# Mutating a nanobody against replication factor A protein 3

Target, replication factor A protein 3 from Andropogoneae: MDTSSPAALVNAETLNMFVGRRVRTVVQVQRNEGGVVVGQSSDGHQLSIKSAMDVPVSNFMEVYGIAENNQTIRAEVCTDFGPNFDPKPFDQLCKLASDKFKHMFL

Starting nanobody: QVQLVESGGGLVQPGGSLRLSCAASGFTIRDHAMTWVRQAPGKGPEWIAVIDNDGDTLRTDSTKGRFTISRDNAKNTLYLQMTSLKPEDTALYYCAKFGDIPLNLGYRGPGTQVTVSS

Backbone model:
Amino acid sequence: MDTSSPAALVNAETLNMFVGRRVRTVVQVQRNEGGVVVGQSSDGHQLSIKSAMDVPVSNFMEVYGIAENNQTIRAEVCTDFGPNFDPKPFDQLCKLASDKFKHMFL
Amino acid sequence: QVQLVESGGGLVQPGGSLRLSCAASGFTIRDHAMTWVRQAPGKGPEWIAVIDNDGDTLRTDSTKGRFTISRDNAKNTLYLQMTSLKPEDTALYYCAKFGDIPLNLGYRGPGTQVTVSS
């Protein structure tokens, strides 16, 4: 896996800034619908993750992939973070990444 | 090539302090945003702090302001100053370039264990 290319750190609110680009995020899995995971972003909004791994409902999943639109990511790598992940510190990073550190992701 | 090596962990009593170090080689840390992350057994990773190219820092609320990220560009070394340590701070602490994903495939060190126990 080529990790030398930057991937923008996003939540659902900032995803639209990076359509067509590689992004990374964390969602809490709400349901799996035929290979598409619907999960809750750290900001509380829903995202659809295509080509996602089968992660248990309520577990958190880190997603690295291509933003396809303002609500959908096509996963390249997924990591199961388990049920004991605190999304609030992650969301703080996402908000500041969109404001202070966005040059690292463009 | 690129290598990050953490040190400074260990066993410490509650209320104590530690300074963790992360020696970088193969790249210049001032050219990148850098981060400290911790992971306790049975939990997902938890981002603690970021320092950017300009030296501006951000701390997440995960440590309630008790931990401070800094760096020494001449030594190519990142630091985490930890104070008022609590048992819940027990974890493997590692540094990484901020922006790499996934964490297990990005440029990060193997970590240094911090254990807070009386």
């Amino acid at each position: 896996m080529d990790t030398s290319s930057p991937a923008a750190l996003v939540n659902a609110e900032t995803l639209n800034m990076f359509v067509g680009r590689r992004v990374r995020t964390v969602v809490q899995v709400q349901r799996n619908e035929g290979g598409v995971v619907v999960g809750q972003s750290s900001d509380g909004h829903q995202l659809s993750i295509k080509s996602a791994m089968d992660v248990p409902v309520s577990n958190f999943m880190e997603v690295y992939g291509i933003a396809e639109n303002n609500q959908t990511i096509r996963a390249e790598v997924c990591t199961d973070f388990g049920p004991n992940f605190d999304p609030k510190p992650f969301d703080q990073l996402c908000k500041l990444a969109s404001d202070k550190f966005k040059h690292m992701f463009l | 090539q690129v290598q990050l090596v953490e040190s400074g962990g260990g066993l410490v009593q509650p209320g104590g302090s530690l300074r963790l170090s992360c020696a970088a080689s193969g790249f210049t840390i001032r050219d990148h945003a850098m981060t400290w992350v911790r992971q306790a057994p049975g939990k997902g990773p938890e981002w603690i702090a970021v320092i950017d190219n300009d030296g501006d820092t951000l701390r997440t609320d995960s440590t309630k302001g008790r931990f401070t990220i800094s760096r020494d560009n001449a030594k190519n070394t990142l630091y985490l100053q930890m104070t008022s340590l609590k048992p819940e701070d027990t974890a493997l602490y590692y540094c990484a370039k901020f922006g790499d994903i996934p964490l297990n495939l990005g440029y990060r060190g193997p970590g240094t264990q911090v254990t807070v126990s009386s």

The target site combines a largely hydrophobic helical surface (F90, L93, L96, A97, K100, F101, M104, F105), strands bearing R24, E62, Y64 and V77, and an N-terminal loop (T3 to A7).

All structures here are predictions, and every binding outcome is computed from them rather than measured. Numbering is sequential along each chain, and mutations always belong to the binder.

## L58W

Q: What does a larger side chain do at CDR2 position 58?

A: L58W leaves predicted binding about the same. Tryptophan keeps leucine's contacts with target L93 and L96 and adds F101, but binder T60 loses its packing, possibly offsetting the gain. Leucine stays.

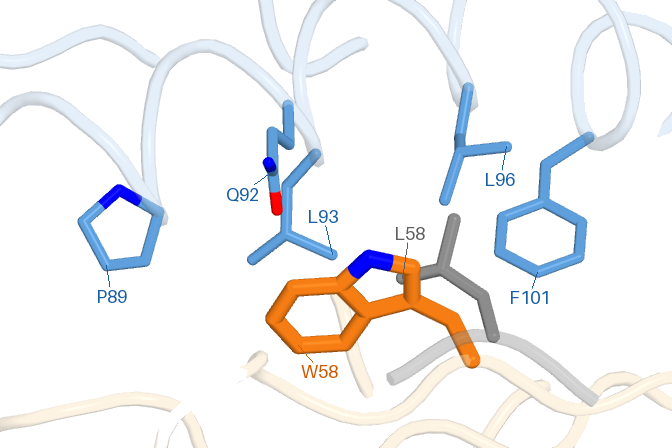
L58W (old side chain gray, new orange) with target L93, L96 and F101 (blue). Throughout, dashed lines are the polar contacts of just the one model drawn; the description keeps to bonds found in a majority of the models.

## I101L/L105S

Q: How does this CDR3 pair fare?

A: With I101L/L105S, the modelled interface holds level, and neither mutation is kept. Leucine retains isoleucine's contact with target Y64 but loses R24. Binder position 105 has no consistent partner before or after.

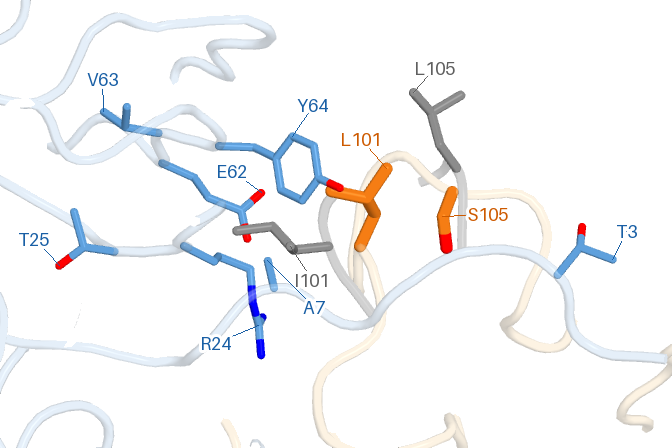
I101L/L105S with target R24 and Y64.

## I101L

Q: What does I101L do alone?

A: Predicted binding is essentially unchanged, so isoleucine stays. Target Y64 again remains in contact while R24 drops away, suggesting that this packing against R24 is dispensable.

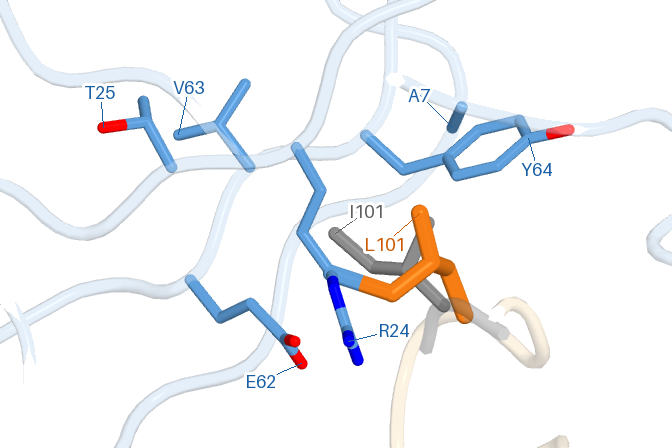
I101L with target R24 and Y64.

## L105H

Q: What happens with histidine at CDR3 position 105?

A: L105H makes no appreciable difference to predicted binding and is set aside. Unlike leucine, histidine rests against target V77, and binder P102 reaches target T3. Extra contacts need not bring a benefit.

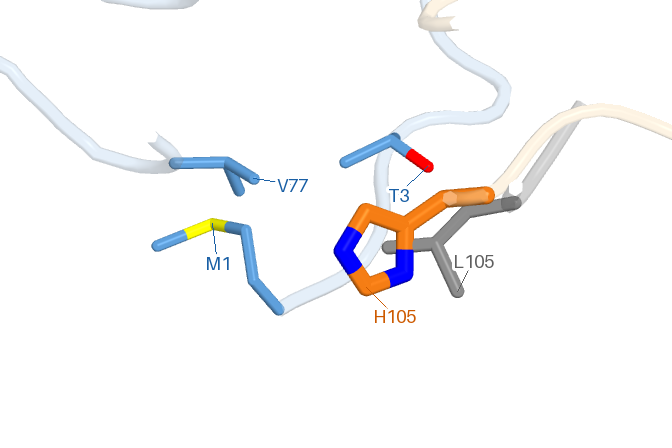
L105H with target T3 and V77.

## G99E

Q: What if CDR3 glycine 99 becomes acidic?

A: G99E is neutral in the model and is not kept. It trades a backbone hydrogen bond to target R24 for packing against P6.

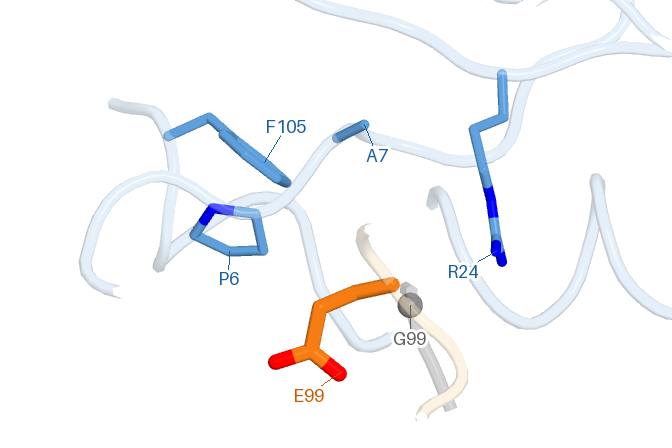
G99E with target P6 and R24.

## H32L/G99E

Q: How does that glutamate fare alongside a CDR1 mutation?

A: H32L/G99E also leaves predicted binding level and is dropped. Leucine loses histidine's glancing contact with target M104. Glutamate gives up glycine's bond to target R24, this time lying against F105.

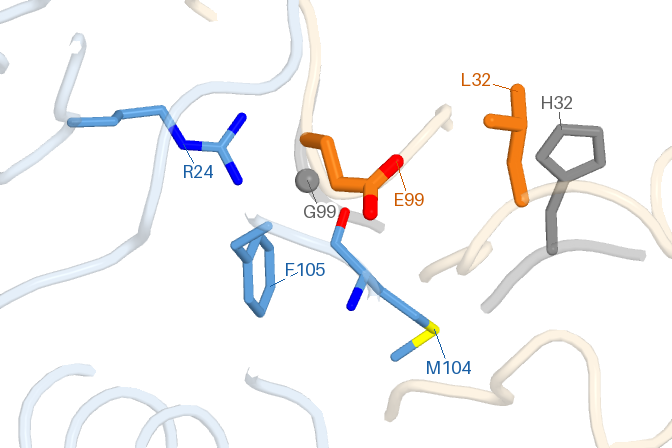
H32L/G99E with target R24, M104 and F105.

## D100R/G106A

Q: What follows a charge reversal and an added methyl group in CDR3?

A: D100R/G106A neither boosts nor diminishes predicted binding, so the starting design stands. Arginine hydrogen-bonds to the backbone of target S4, replacing aspartate's backbone bond to R24. Binder position 106 makes no lasting contact either way.

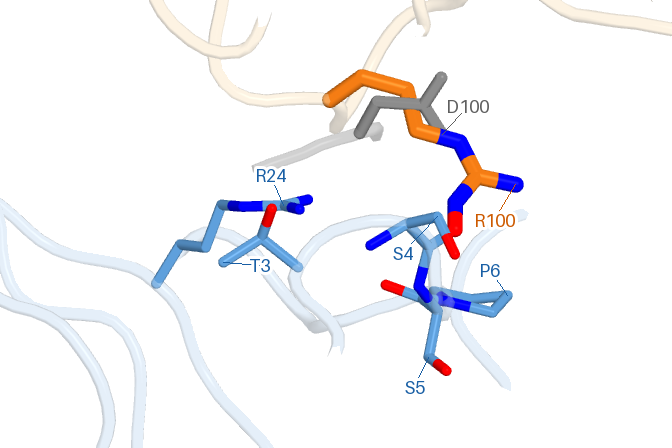
D100R with target S4 and R24.

## V50F/L103H

Q: What do new rings in CDR2 and CDR3 do?

A: V50F/L103H is predicted to diminish binding and is discarded. Valine sat against target F101, and leucine grazed E62. The mutant cannot be placed reliably, so its contacts offer no explanation.

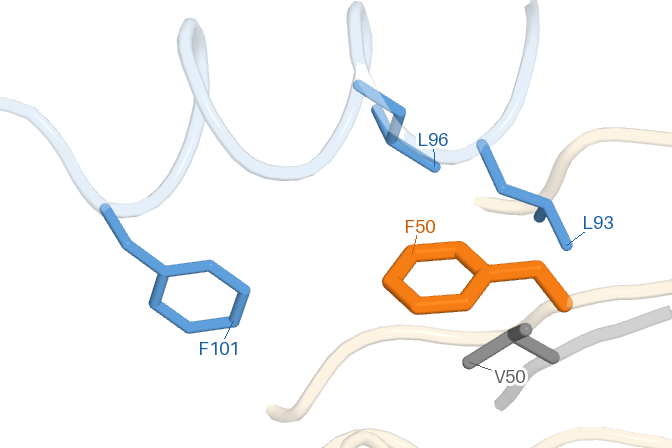
V50F with target L93, L96 and F101.

## N104D

Q: How does a negative charge at CDR3 position 104 fare?

A: N104D leaves the modelled interface about as good as before and is not kept. Asparagine only brushed target T79. Aspartate hydrogen-bonds to it but sits near target E62, where repulsion may cancel the benefit.

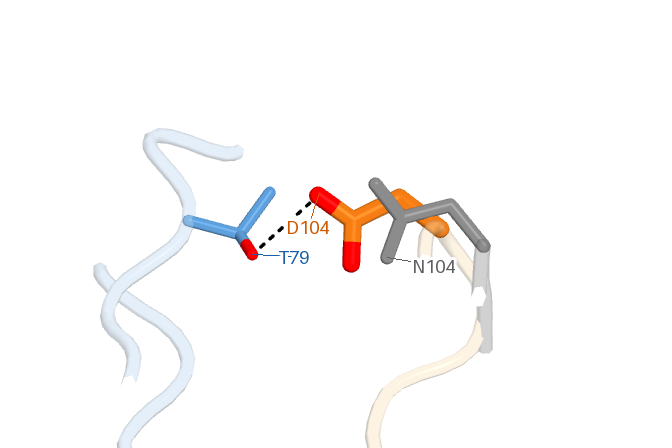
N104D with target T79.

## D52F

Q: What if CDR2 aspartate 52 becomes aromatic?

A: D52F is predicted to boost binding and becomes the best design so far. The residue's packing moves from target F101 to K100, and binder D54 gains a salt bridge to that lysine. Plausibly, the ring covers lysine's hydrocarbon stem while D54 pairs with its charged tip.

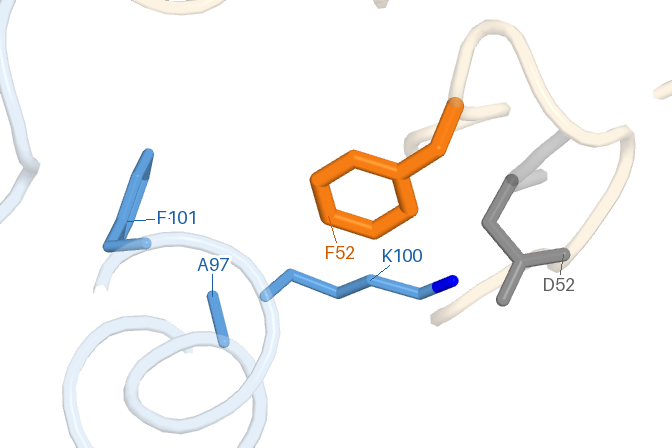
D52F with target K100 and F101.

## G99W/D100H

Q: With F52 in place, what do adjacent CDR3 rings do?

A: The modelled interface improves with G99W/D100H, and both are carried forward. Tryptophan keeps the backbone hydrogen bond to target A7 that glycine makes in this background, and adds packing against P6, A97, K100, F101 and F105. It probably fills hydrophobic space that glycine left empty.

Where aspartate made only light contacts, histidine packs against target S4 and hydrogen-bonds to its backbone, while its own backbone bonds to R24. Neither mutation is tested alone, so the credit cannot be divided.

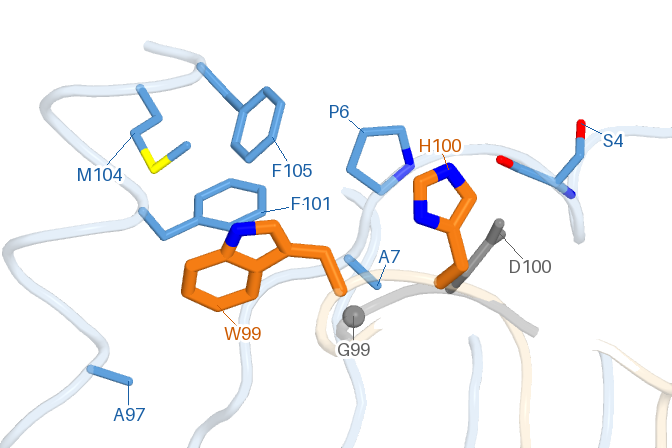
G99W/D100H with target S4, P6, A7, F101 and F105.

## W99I/L103H

Q: What happens with isoleucine and histidine at these CDR3 positions?

A: W99I/L103H roughly matches the best design so far in predicted binding and is not adopted. Isoleucine keeps target P6, A7, F101 and F105, exchanging A97 and K100 for M104. Histidine swaps leucine's faint contact with target E62 for a hydrogen bond to T79.

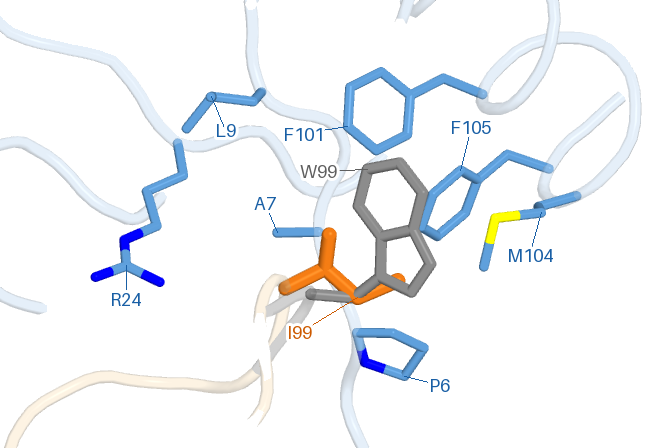
W99I with target P6, F101, M104 and F105.

## L58Y/W99I

Q: How does W99I fare with a CDR2 tyrosine?

A: The modelled interface deteriorates sharply with L58Y/W99I, which is rejected. Tyrosine keeps target L96 but trades A97 for K100. Isoleucine loses tryptophan's packing, and its backbone bonds to target R24 instead of A7. The binder shifts, and its framework W47 leaves target F81, F85 and F90. Since the previous mutant tolerates isoleucine, tyrosine or the combination may be responsible.

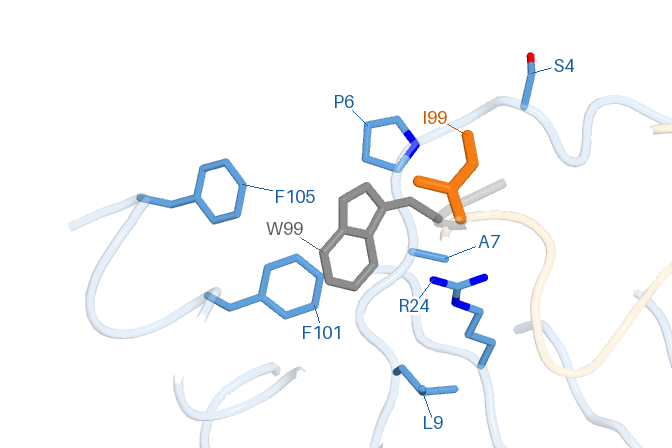
W99I with target A7, R24 and F101.

## F52L/L58G

Q: What do smaller CDR2 side chains do?

A: F52L/L58G is predicted to diminish binding and is dropped. Leucine 52 contacts target F101 instead of K100, and binder D54 loses its salt bridge. Glycine gives up most of the packing against target L96 and A97. Either loss could matter.

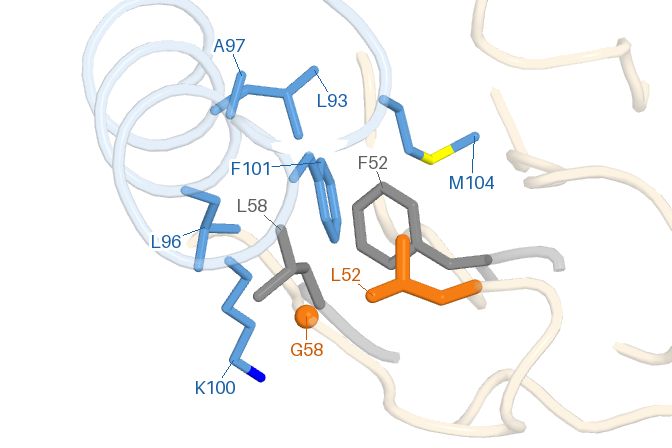
F52L/L58G with target L96, A97, K100 and F101.

## W99M/I101F

Q: What if CDR3 loses one aromatic residue and gains another?

A: Predicted binding holds steady with W99M/I101F, and neither is kept. Methionine preserves contacts with target P6, A7, F101 and F105, suggesting that a flexible hydrophobic chain can serve here. Phenylalanine retains target Y64 but loses T3.

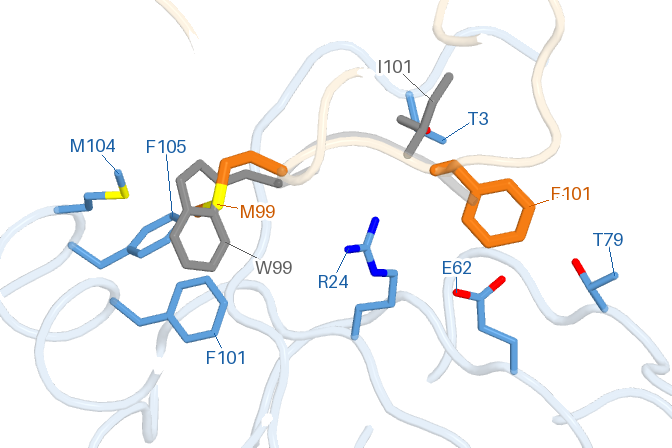
W99M/I101F with target T3, F101 and F105.

## L103H/G106R

Q: How does histidine 103 fare with an arginine later in CDR3?

A: L103H/G106R improves the modelled interface, and both join the best design so far. Where leucine skimmed target E62, histidine packs against and hydrogen-bonds to T3, a suitable partner for a polar ring. Binder I101 gains target R24 and V77, though some framework contacts disappear. Like glycine, arginine has no stable partner, but an indirect contribution remains possible because L103H is never tested alone.

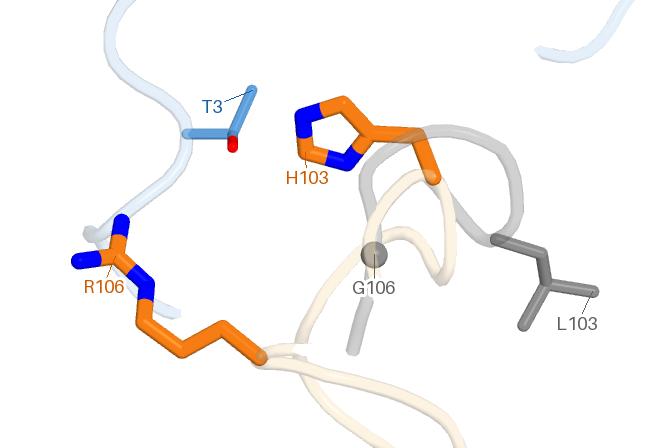
L103H/G106R with target T3.

## P102W

Q: What follows replacing the CDR3 proline with tryptophan?

A: P102W is predicted to diminish binding greatly, so proline stays. Proline lightly touched target R24 and E62. Tryptophan presses against R24, but binder W47 loses target F81, F85 and F90. Added bulk or an altered loop shape may unseat the framework.

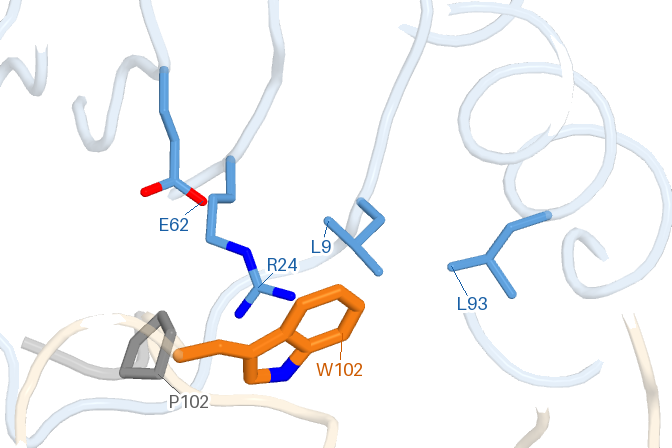
P102W with target R24 and E62.

## F52D/W99I

Q: What happens when aspartate returns to CDR2 alongside W99I?

A: With F52D/W99I, the modelled interface deteriorates severely, and both are rejected. Aspartate keeps contact with target K100, adding a salt bridge to it and packing against F101. Isoleucine retains only target F105 among tryptophan's partners, and its backbone bond moves from A7 to R24. The new salt bridge apparently cannot offset the losses.

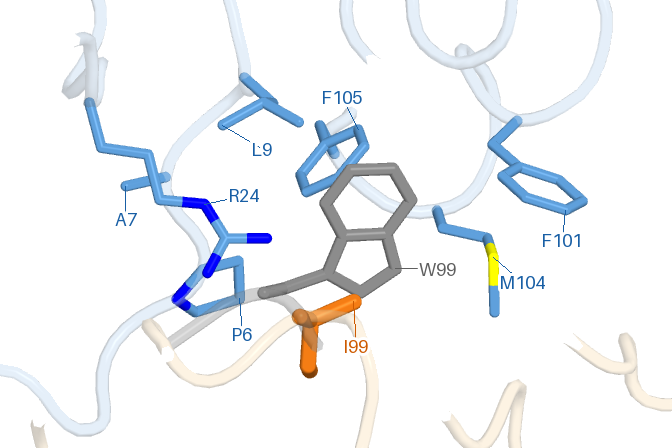
W99I with target A7, R24 and F105.

## Y107H

Q: What does histidine do at the end of CDR3?

A: Y107H is expected to diminish binding, so tyrosine stays. Tyrosine only grazed target T3 and S4. Histidine settles against S4, but binder H103 loses its hydrogen bond to target T3, which may explain the decline.

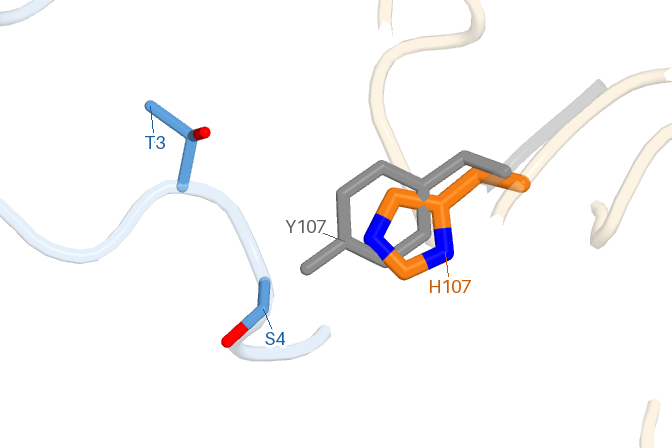
Y107H with target T3 and S4.

## D52F/G99W/D100H/L103H/G106R

The best design overall carries these mutations and is predicted to bind far better than the start.

Final sequence: QVQLVESGGGLVQPGGSLRLSCAASGFTIRDHAMTWVRQAPGKGPEWIAVIFNDGDTLRTDSTKGRFTISRDNAKNTLYLQMTSLKPEDTALYYCAKFWHIPHNLRYRGPGTQVTVSS

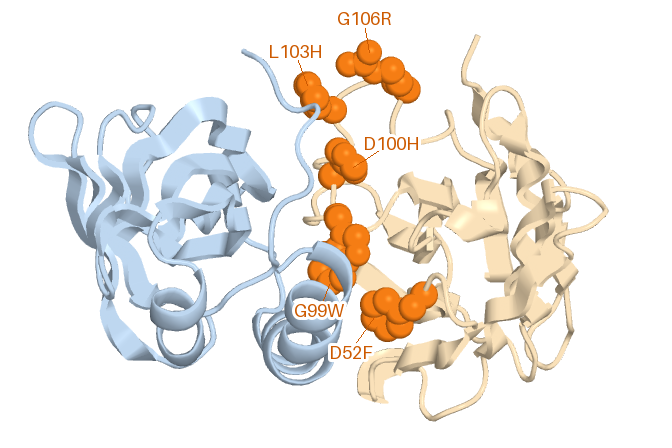
The final complex, with the target pale blue, the binder pale orange and the mutated side chains as orange spheres.

## What this target wants

Along the target's helical surface, the predictions favor hydrophobic packing: binder L58 against target L96 and A97, and an aromatic F52 against target K100, with acidic binder D54 and D56 supplying salt bridges. Binder position 99 suits a hydrophobic side chain that reaches target P6, F101 and F105 while its backbone bonds to A7. Tryptophan does this, methionine is tolerated in one pairing, and isoleucine's results vary with the accompanying mutation.

At the target's N-terminal loop, the favored design offers hydrogen-bonding rings, binder H100 and H103, with hydrophobic I101 against target Y64. In the framework, binder W47 rests on target F81, F85, F90 and L93.

The predictions argue against tryptophan at binder position 102, histidine at 107, shrinking 52 and 58 together, and the pairs V50F/L103H, L58Y/W99I and F52D/W99I. Every large decline coincides with binder W47 losing aromatic partners, so the models favor adding contacts while leaving that framework packing intact.